An antibody Fv against an acyl carrier protein from Vallitalea

The starting design is an antibody Fv that sits against the helices and adjoining loops of a Vallitalea acyl carrier protein.

Target: MENMEIEKKVISIVEDYLDDENIEINKESNLRVDTGINSMVLISMILKFEDTFMITIDDDDIPKMITVNDIVTYIGEKLN

Starting design: VH: EVKLQESGPSLVKPSQTLSLTCSVTGDSVTKQFWSWIRQFPGNRLEYMGFVDHDGVSIYNPSLKSRISITRDTSKNQYYLDLNSVTTEDTAVYYCANNNLDYWGQGTTVTVSS VL: DIELTQSPATLSVTPGNSVSISCRASQSVENPKGVRLLFWYQQKSHESPRLLIKYASELESGIPSRFSGSGSGTDFTLSINSVETEDLAVYFCQQDLVYPLTFGGGTKLEIK

This is the structural model for those sequences.
């Protein structure tokens, strides 16, 4: 799967988890501050990413996922 | 304005299942994440778990085998079931929204024989 | 789980004086970009908790400016300048860096 396809899917999932439809998401968006998501939403999104991409995400790696691009890069590495 | 209201029995016997309902008004139960939090005698708060907007629940590992959180979208309600209770489960139980800025008033549950 | 330890357990204050409440975390509650995932709640008798402070220092809408938060890493403080009688409550810190969310044990503010 190409990085652009991964990015589109990740952004779509993040947007689906946002309360505020007016928040615009791009790969530089900070997940915790720019979107307002909390640890509950984050862990729920992680499960959704695992299911969507058929990967396992290590618990120790979750705190390192600061931006949308961090997630995209992580998933890309797991798929290759 | 979101409003949450807990309901259920105030007394449960040891080894039974504690079952509570949270009724949500002012928002759809499918539009947010919805939490259960309890407060023990002596003020200690414990986050129990949540149900997400797709109906998938994730629990505090400390409760993992005993807890179930579910929802009914037609009634706009979500539920807590806590199995195999002991006197140590005596607490005030709160429902709350995603950001923990809307809480129910809480319902006191006593576990006693 | 991240453990939060509050001190003191109880404070007594005369209205008009100021107080500070401490919250210490067992590990940092900052993410790598320095966002402080520490929150403060007020709980009055027979009420549910009320959010006061977000992200260590950001006042929740509708909260009086006499409340403020500070700190970083593992050490955080809630300050109440010129305490009023309606501030009689238990105050809790809460972390949101790592699921599950955890709360401090509470600090009871008493009015003399």
């Amino acid at each position: 799967m190409e990085n652009m396809e991964i990015e589109k899917k990740v952004i779509s999932i993040v947007e689906d988890y946002l309360d505020d439809e007016n928040i615009e998401i791009n790969k530089e968006s900070n997940l915790r501050v720019d979107t307002g998501i909390n640890s509950m939403v984050l862990i729920s999104m992680i499960l959704k990413f695992e299911d969507t991409f058929m990967i396992t995400i290590d618990d120790d790696d979750i705190p390192k996922m600061i931006t949308v691009n961090d997630i995209v890069t992580y998933i890309g590495e797991k798929l290759n | 304005e979101v409003k949450l209201q807990e309901s259920g029995p105030s007394l449960v016997k040891p080894s039974q299942t504690l079952s509570l309902t949270c009724s949500v008004t002012g928002d759809s139960v499918t539009k947010q994440f919805w939490s259960w939090i309890r407060q023990f005698p002596g003020n200690r708060l414990e986050y129990m778990g949540f149900v997400d907007h797709d109906g998938v629940s994730i629990y505090n590992p400390s409760l993992k085998s005993r807890i179930s959180i579910t929802r009914d979208t037609s009634k706009n309600q979500y539920y807590l079931d806590l199995n195999s209770v002991t006197t140590e489960d005596t607490a005030v139980y709160y429902c709350a929204n995603n950001n923990l800025d809307y809480w129910g008033q809480g319902t006191t549950v006593t576990v006693s024989s | 789980d991240i453990e939060l330890t509050q001190s003191p357990a109880t404070l007594s204050v005369t209205p008009g004086n100021s107080v500070s409440i401490s919250c210490r975390a067992s590990q940092s509650v900052e993410n790598p970009k320095g966002v402080r995932l520490l929150f403060w709640y007020q709980q009055k008798s027979h009420e549910s908790p009320r959010l006061l402070i977000k992200y260590a220092s950001e006042l929740e809408s509708g909260i009086p400016s006499r409340f403020s938060g500070s700190g970083s890493g593992t050490d955080f403080t809630l300050s109440i300048n010129s305490v009023e009688t309606e501030d009689l409550a238990v105050y809790f810190c809460q972390q949101d860096l790592v699921y599950p969310l955890t709360f401090g044990g509470g600090t009871k503010l008493e009015i003399k």

Numbering is sequential along each chain; binder residues are marked VH or VL, and unmarked ones are the target's. VH covers a largely hydrophobic helical patch around Met40, Val41 and Ile43, while VL meets Arg32, Val33, Asn38, Ser39 and Ile66. All structures and binding changes here are a computational model's predictions, not measurements. Each candidate is built on and compared with the best design so far, called the template.

The first candidate has glycine in place of VL Asp96, which forms a salt bridge with Arg32, hydrogen-bonds to Ser39 and packs against Asn38. It is predicted to bind far worse. Glycine retains only a backbone hydrogen bond to Ser39, and VH Asn98 loses its side-chain bond to Asn38. The carboxylate probably anchors this polar region.

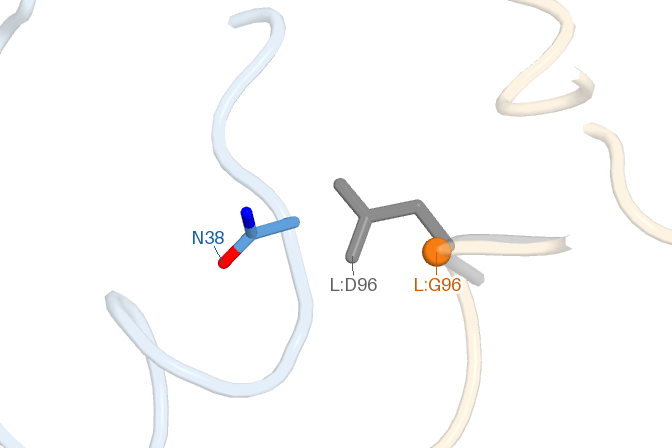
Glycine in place of VL Asp96 near Asn38, with the old binder laid onto the new pose; the old side chain is gray, the new orange and the target blue. Throughout, dashed lines are the polar contacts of just the one model drawn; the description keeps to bonds found in a majority of the models.

Next comes phenylalanine in place of VL Leu101, which grazes Ser39 and Met40. Predicted binding is essentially unchanged. The ring rests against Asn38 and Met40, so extra bulk seems to fit without adding much.

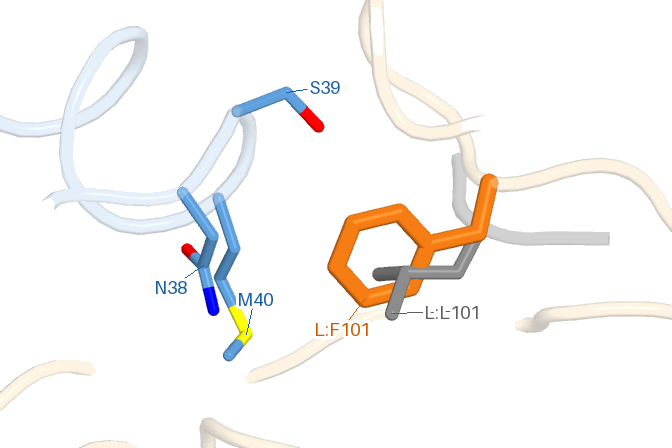
Phenylalanine in place of VL Leu101, with Asn38, Ser39 and Met40.

Another candidate puts tyrosine in place of VL Leu97, a residue in faint contact with Arg32. The edit is predicted to improve binding and enters the template. Tyrosine brushes Arg32 and also reaches Pro63. Aromatic rings often pair well with proline, but such light contacts do not clearly explain the gain.

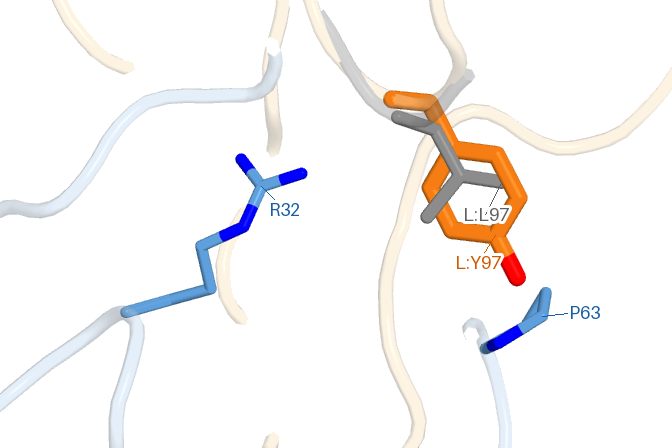
Tyrosine in place of VL Leu97, with Arg32 and Pro63.

Two edits follow together: tyrosine in place of VH Phe50, which lies against Met40, Ile43 and Ser44, and arginine in place of VL Asn31, which now just reaches Arg32. This candidate is a poorer predicted binder. The tyrosine hydrogen-bonds to Ser44 and the Met40 backbone but leaves Ile43, and VH Asp52 loses its bond to Ser44. The arginine packs on Ile66 and bonds to the Met65 backbone, yet lies close to Arg32. Charge repulsion is a plausible cost, though neither edit is isolated.

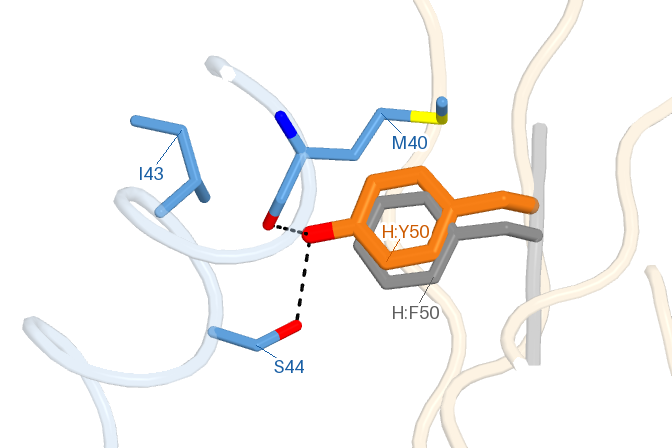
Tyrosine in place of VH Phe50, with Met40, Ile43 and Ser44.

The next edit is aspartate in place of VL Val35, which packs against Val33. The candidate is more likely to bind, by the model, and becomes the template. Aspartate keeps the Val33 contact and adds a hydrogen bond to Asn30, something valine's side chain cannot offer and the likely source of the gain.

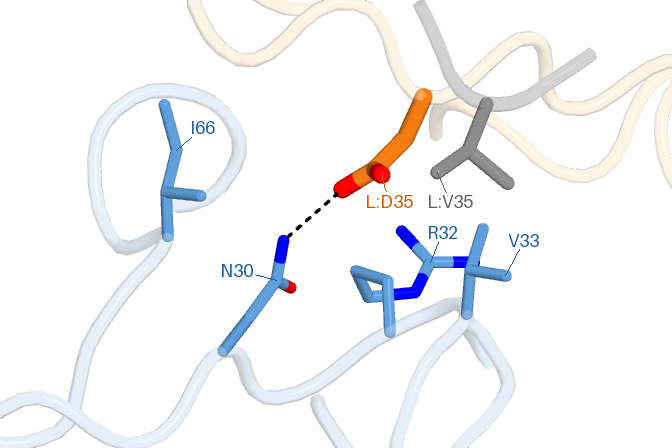
Aspartate in place of VL Val35, with Asn30, Arg32, Val33 and Ile66.

Phenylalanine is then tried in place of VL Tyr99, whose side chain meets Ser39, Met40 and Ile43. It scores level with the template. The ring stays on Met40 and Ile43, while the Ser39 contact goes, as do those of VH Phe50 and VH Asp52 with Ser44. The ring apparently matters more than its hydroxyl.

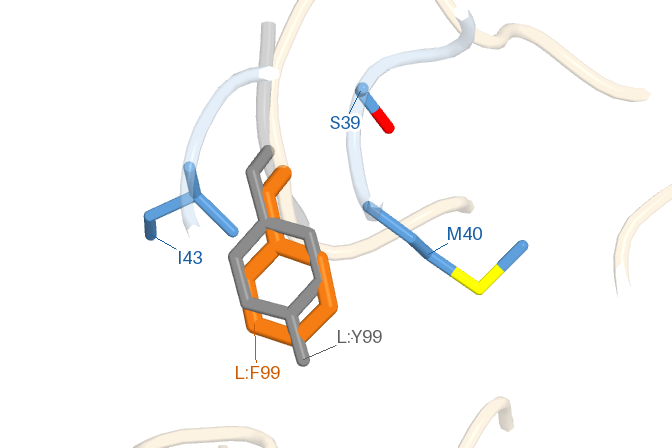
Phenylalanine in place of VL Tyr99, with Ser39, Met40 and Ile43.

The following candidate carries tyrosine in place of VL Asp35, the partner of Asn30 and Val33. It scores below the template. Tyrosine packs on Val33 but, like the original valine, makes no bond to Asn30, which supports the value of a short hydrogen-bond acceptor here.

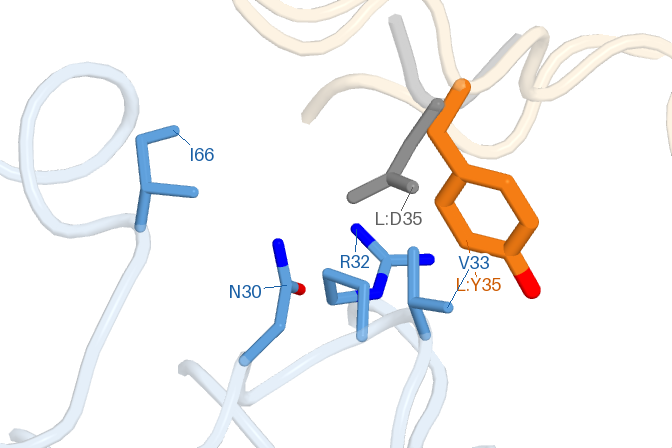
Tyrosine in place of VL Asp35, with Asn30, Arg32, Val33 and Ile66.

Tyrosine in place of VL Asp35 is then paired with aspartate in place of VH Phe33, whose ring contacts Tyr17, Met40, Val41 and Ser44. The pair is predicted to impair binding severely. The new aspartate finds no stable partner, the tyrosine shifts to Gly36, and VH Asn98 loses its backbone bond to Asn38. Since the tyrosine alone costs less, the further drop probably reflects a small, charged group leaving the hydrophobic patch uncovered.

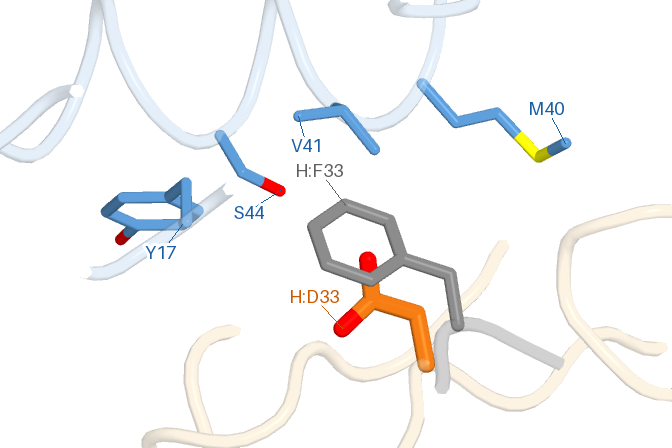
Aspartate in place of VH Phe33, with Tyr17, Met40, Val41 and Ser44.

Another pair is asparagine in place of VH His53, which rests on Tyr17, and tyrosine in place of VL Lys33, which rests on Ile66. The model finds little difference from the template. Asparagine only skims Tyr17, while tyrosine covers Ile66 and Thr67. Both positions may be tolerant, or a loss may offset a gain.

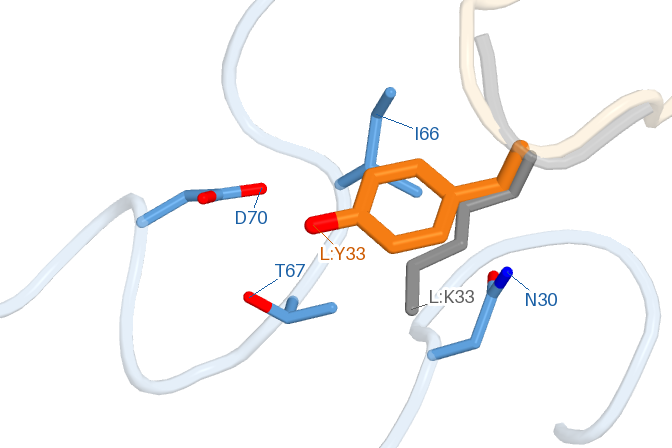
Tyrosine in place of VL Lys33, with Asn30, Ile66, Thr67 and Asp70.

Next is serine in place of VH Asn98, which hydrogen-bonds to Asn38 through both backbone and side chain. This candidate is about as likely to bind, by the model. Only the backbone bond remains, suggesting that the side-chain bond is dispensable.

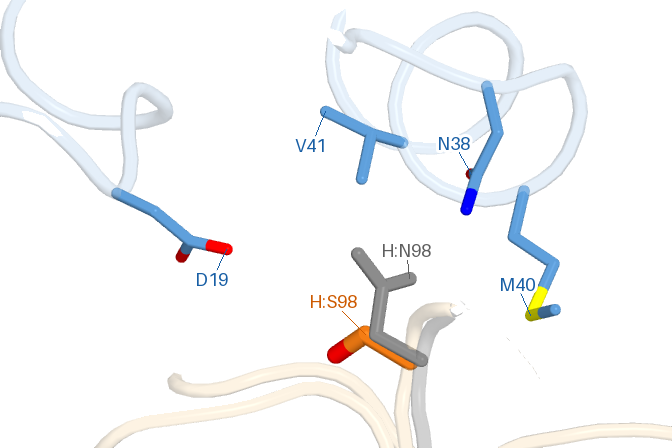
Serine in place of VH Asn98, with Asp19, Asn38, Met40 and Val41.

Asparagine in place of VH Asp52 alters a hydrogen-bond partner of Ser44. Predicted binding holds steady. The amide merely grazes Tyr17 and Ser44, and VH Phe50 and VH Ile58 also lose touch with Ser44, so that serine seems to contribute little.

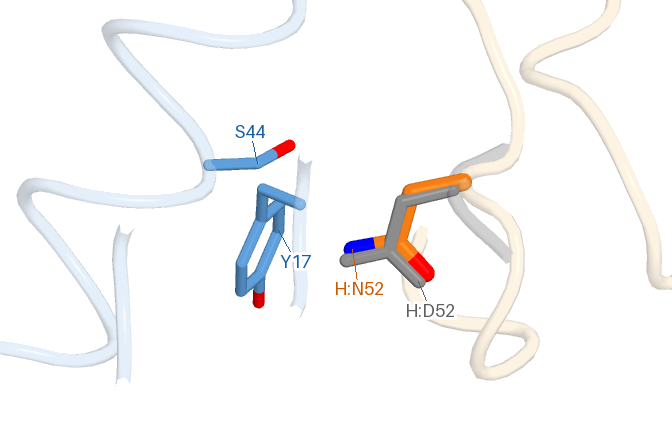
Asparagine in place of VH Asp52, with Tyr17 and Ser44.

A further candidate has threonine in place of VL Asp96, the residue engaging Arg32, Asn38 and Ser39. It scores far below the template. Threonine keeps backbone-mediated bonds with Arg32 and Ser39 and still packs on Asn38, but the salt bridge and the bond to the Ser39 side chain are gone. With glycine similarly costly, the carboxylate itself appears to be what counts.

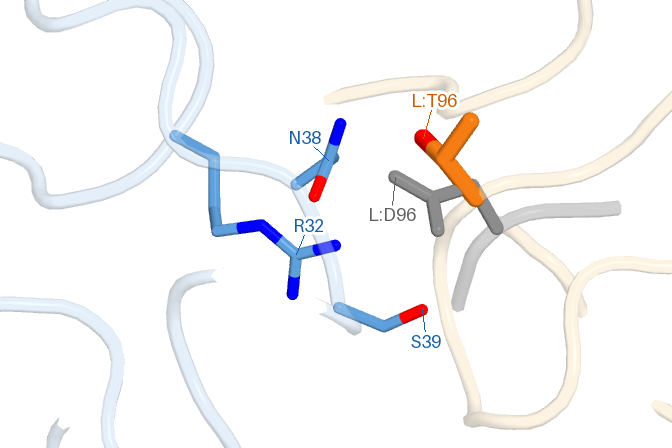
Threonine in place of VL Asp96, with Arg32, Asn38 and Ser39.

Aspartate in place of VL Pro32, which packs on Ile66, comes together with valine in place of VL Leu101, lightly touching Ser39 and Met40. The candidate is predicted to bind better, and both edits join the template. The aspartate hardly contacts Ile66, while the valine packs on Met40, as VH Leu100 now does too. A snugger fit around Met40 may be responsible, but neither edit can be credited separately.

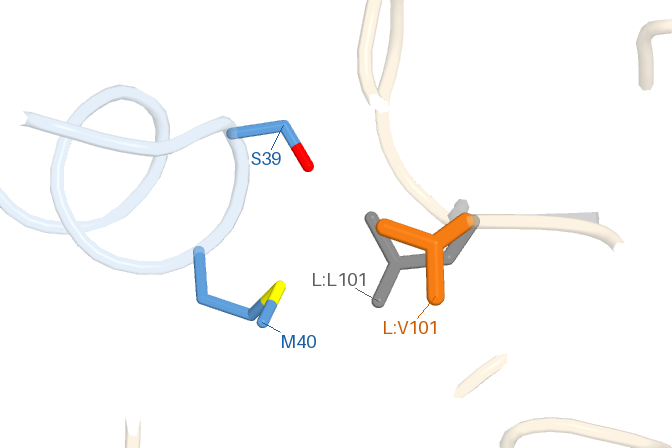
Valine in place of VL Leu101, with Ser39 and Met40.

The next candidate combines valine in place of VH Phe50, now against Met40 and Ile43, with tryptophan in place of VL Leu37, which lies on Arg32. It is a much poorer predicted binder. Valine reaches only Met40, and tryptophan stays on Arg32. Contacts also disappear between VH Leu100 and Met40, VL Tyr55 and Val33, and VL Tyr97 and Pro63. A gap left by valine, crowding by tryptophan, or both could be unsettling the interface.

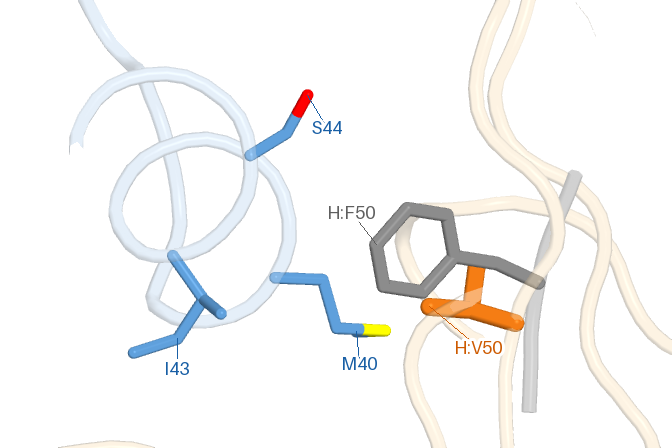
Valine in place of VH Phe50, with Met40, Ile43 and Ser44.

Tyrosine in place of VH Phe50, over Met40 and Ile43, is also tried with methionine in place of VL Tyr55, which packs on Val33. The candidate scores about the same as the template. Tyrosine again trades Ile43 for hydrogen bonds to Ser44 and the Met40 backbone, while methionine only brushes Val33. This hints that arginine in place of VL Asn31 caused the earlier pair's decline, although the templates and accompanying edits differ.

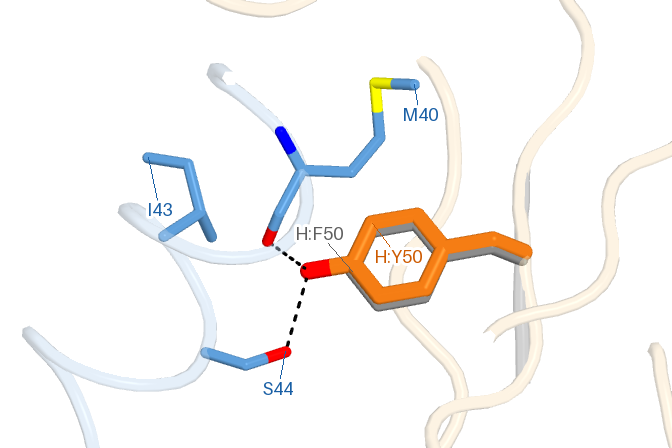
Tyrosine in place of VH Phe50, with Met40, Ile43 and Ser44.

The best design overall carries its edits in VL: aspartate in place of both Pro32 and Val35 of that chain, tyrosine in place of VL Leu97 and valine in place of VL Leu101. It is predicted to bind far better than the starting design, with a confidently modelled interface.

Final design: VH: EVKLQESGPSLVKPSQTLSLTCSVTGDSVTKQFWSWIRQFPGNRLEYMGFVDHDGVSIYNPSLKSRISITRDTSKNQYYLDLNSVTTEDTAVYYCANNNLDYWGQGTTVTVSS VL: DIELTQSPATLSVTPGNSVSISCRASQSVENDKGDRLLFWYQQKSHESPRLLIKYASELESGIPSRFSGSGSGTDFTLSINSVETEDLAVYFCQQDYVYPVTFGGGTKLEIK

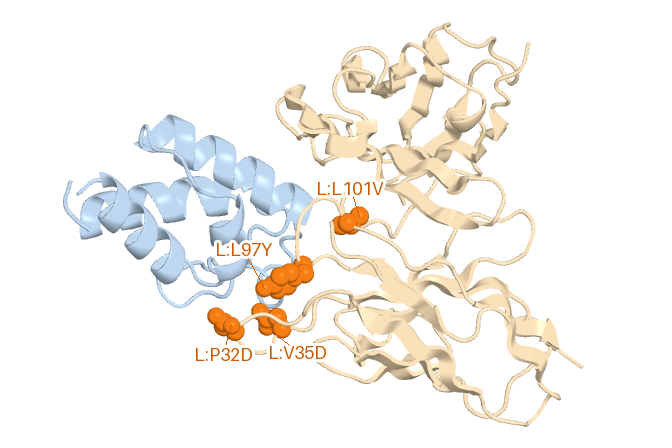
The final complex, with the target pale blue, the binder pale orange and side chains that differ from the start as orange spheres.

For this target, the predictions favor a hydrophobic enclosure around Met40 beside well-placed acidic groups. Aromatic rings suit VH 33, VH 50 and VL 99, covering Met40 and its neighbours Tyr17, Val41 and Ile43. VL 96 needs aspartate to engage Arg32 and Ser39, and aspartate at VL 35 adds a useful bond to Asn30. Tyrosine is favored at VL 97, near Pro63, and valine at VL 101 together with aspartate at VL 32. The bond to Ser44 and the side-chain bond from VH 98 to Asn38 appear optional. The predictions argue against removing either of the carboxylates at VL 96 and VL 35, or putting a small, charged residue at VH 33. On the less certain evidence of paired edits, they also discourage shrinking VH 50, enlarging VL 37 and bringing positive charge close to Arg32.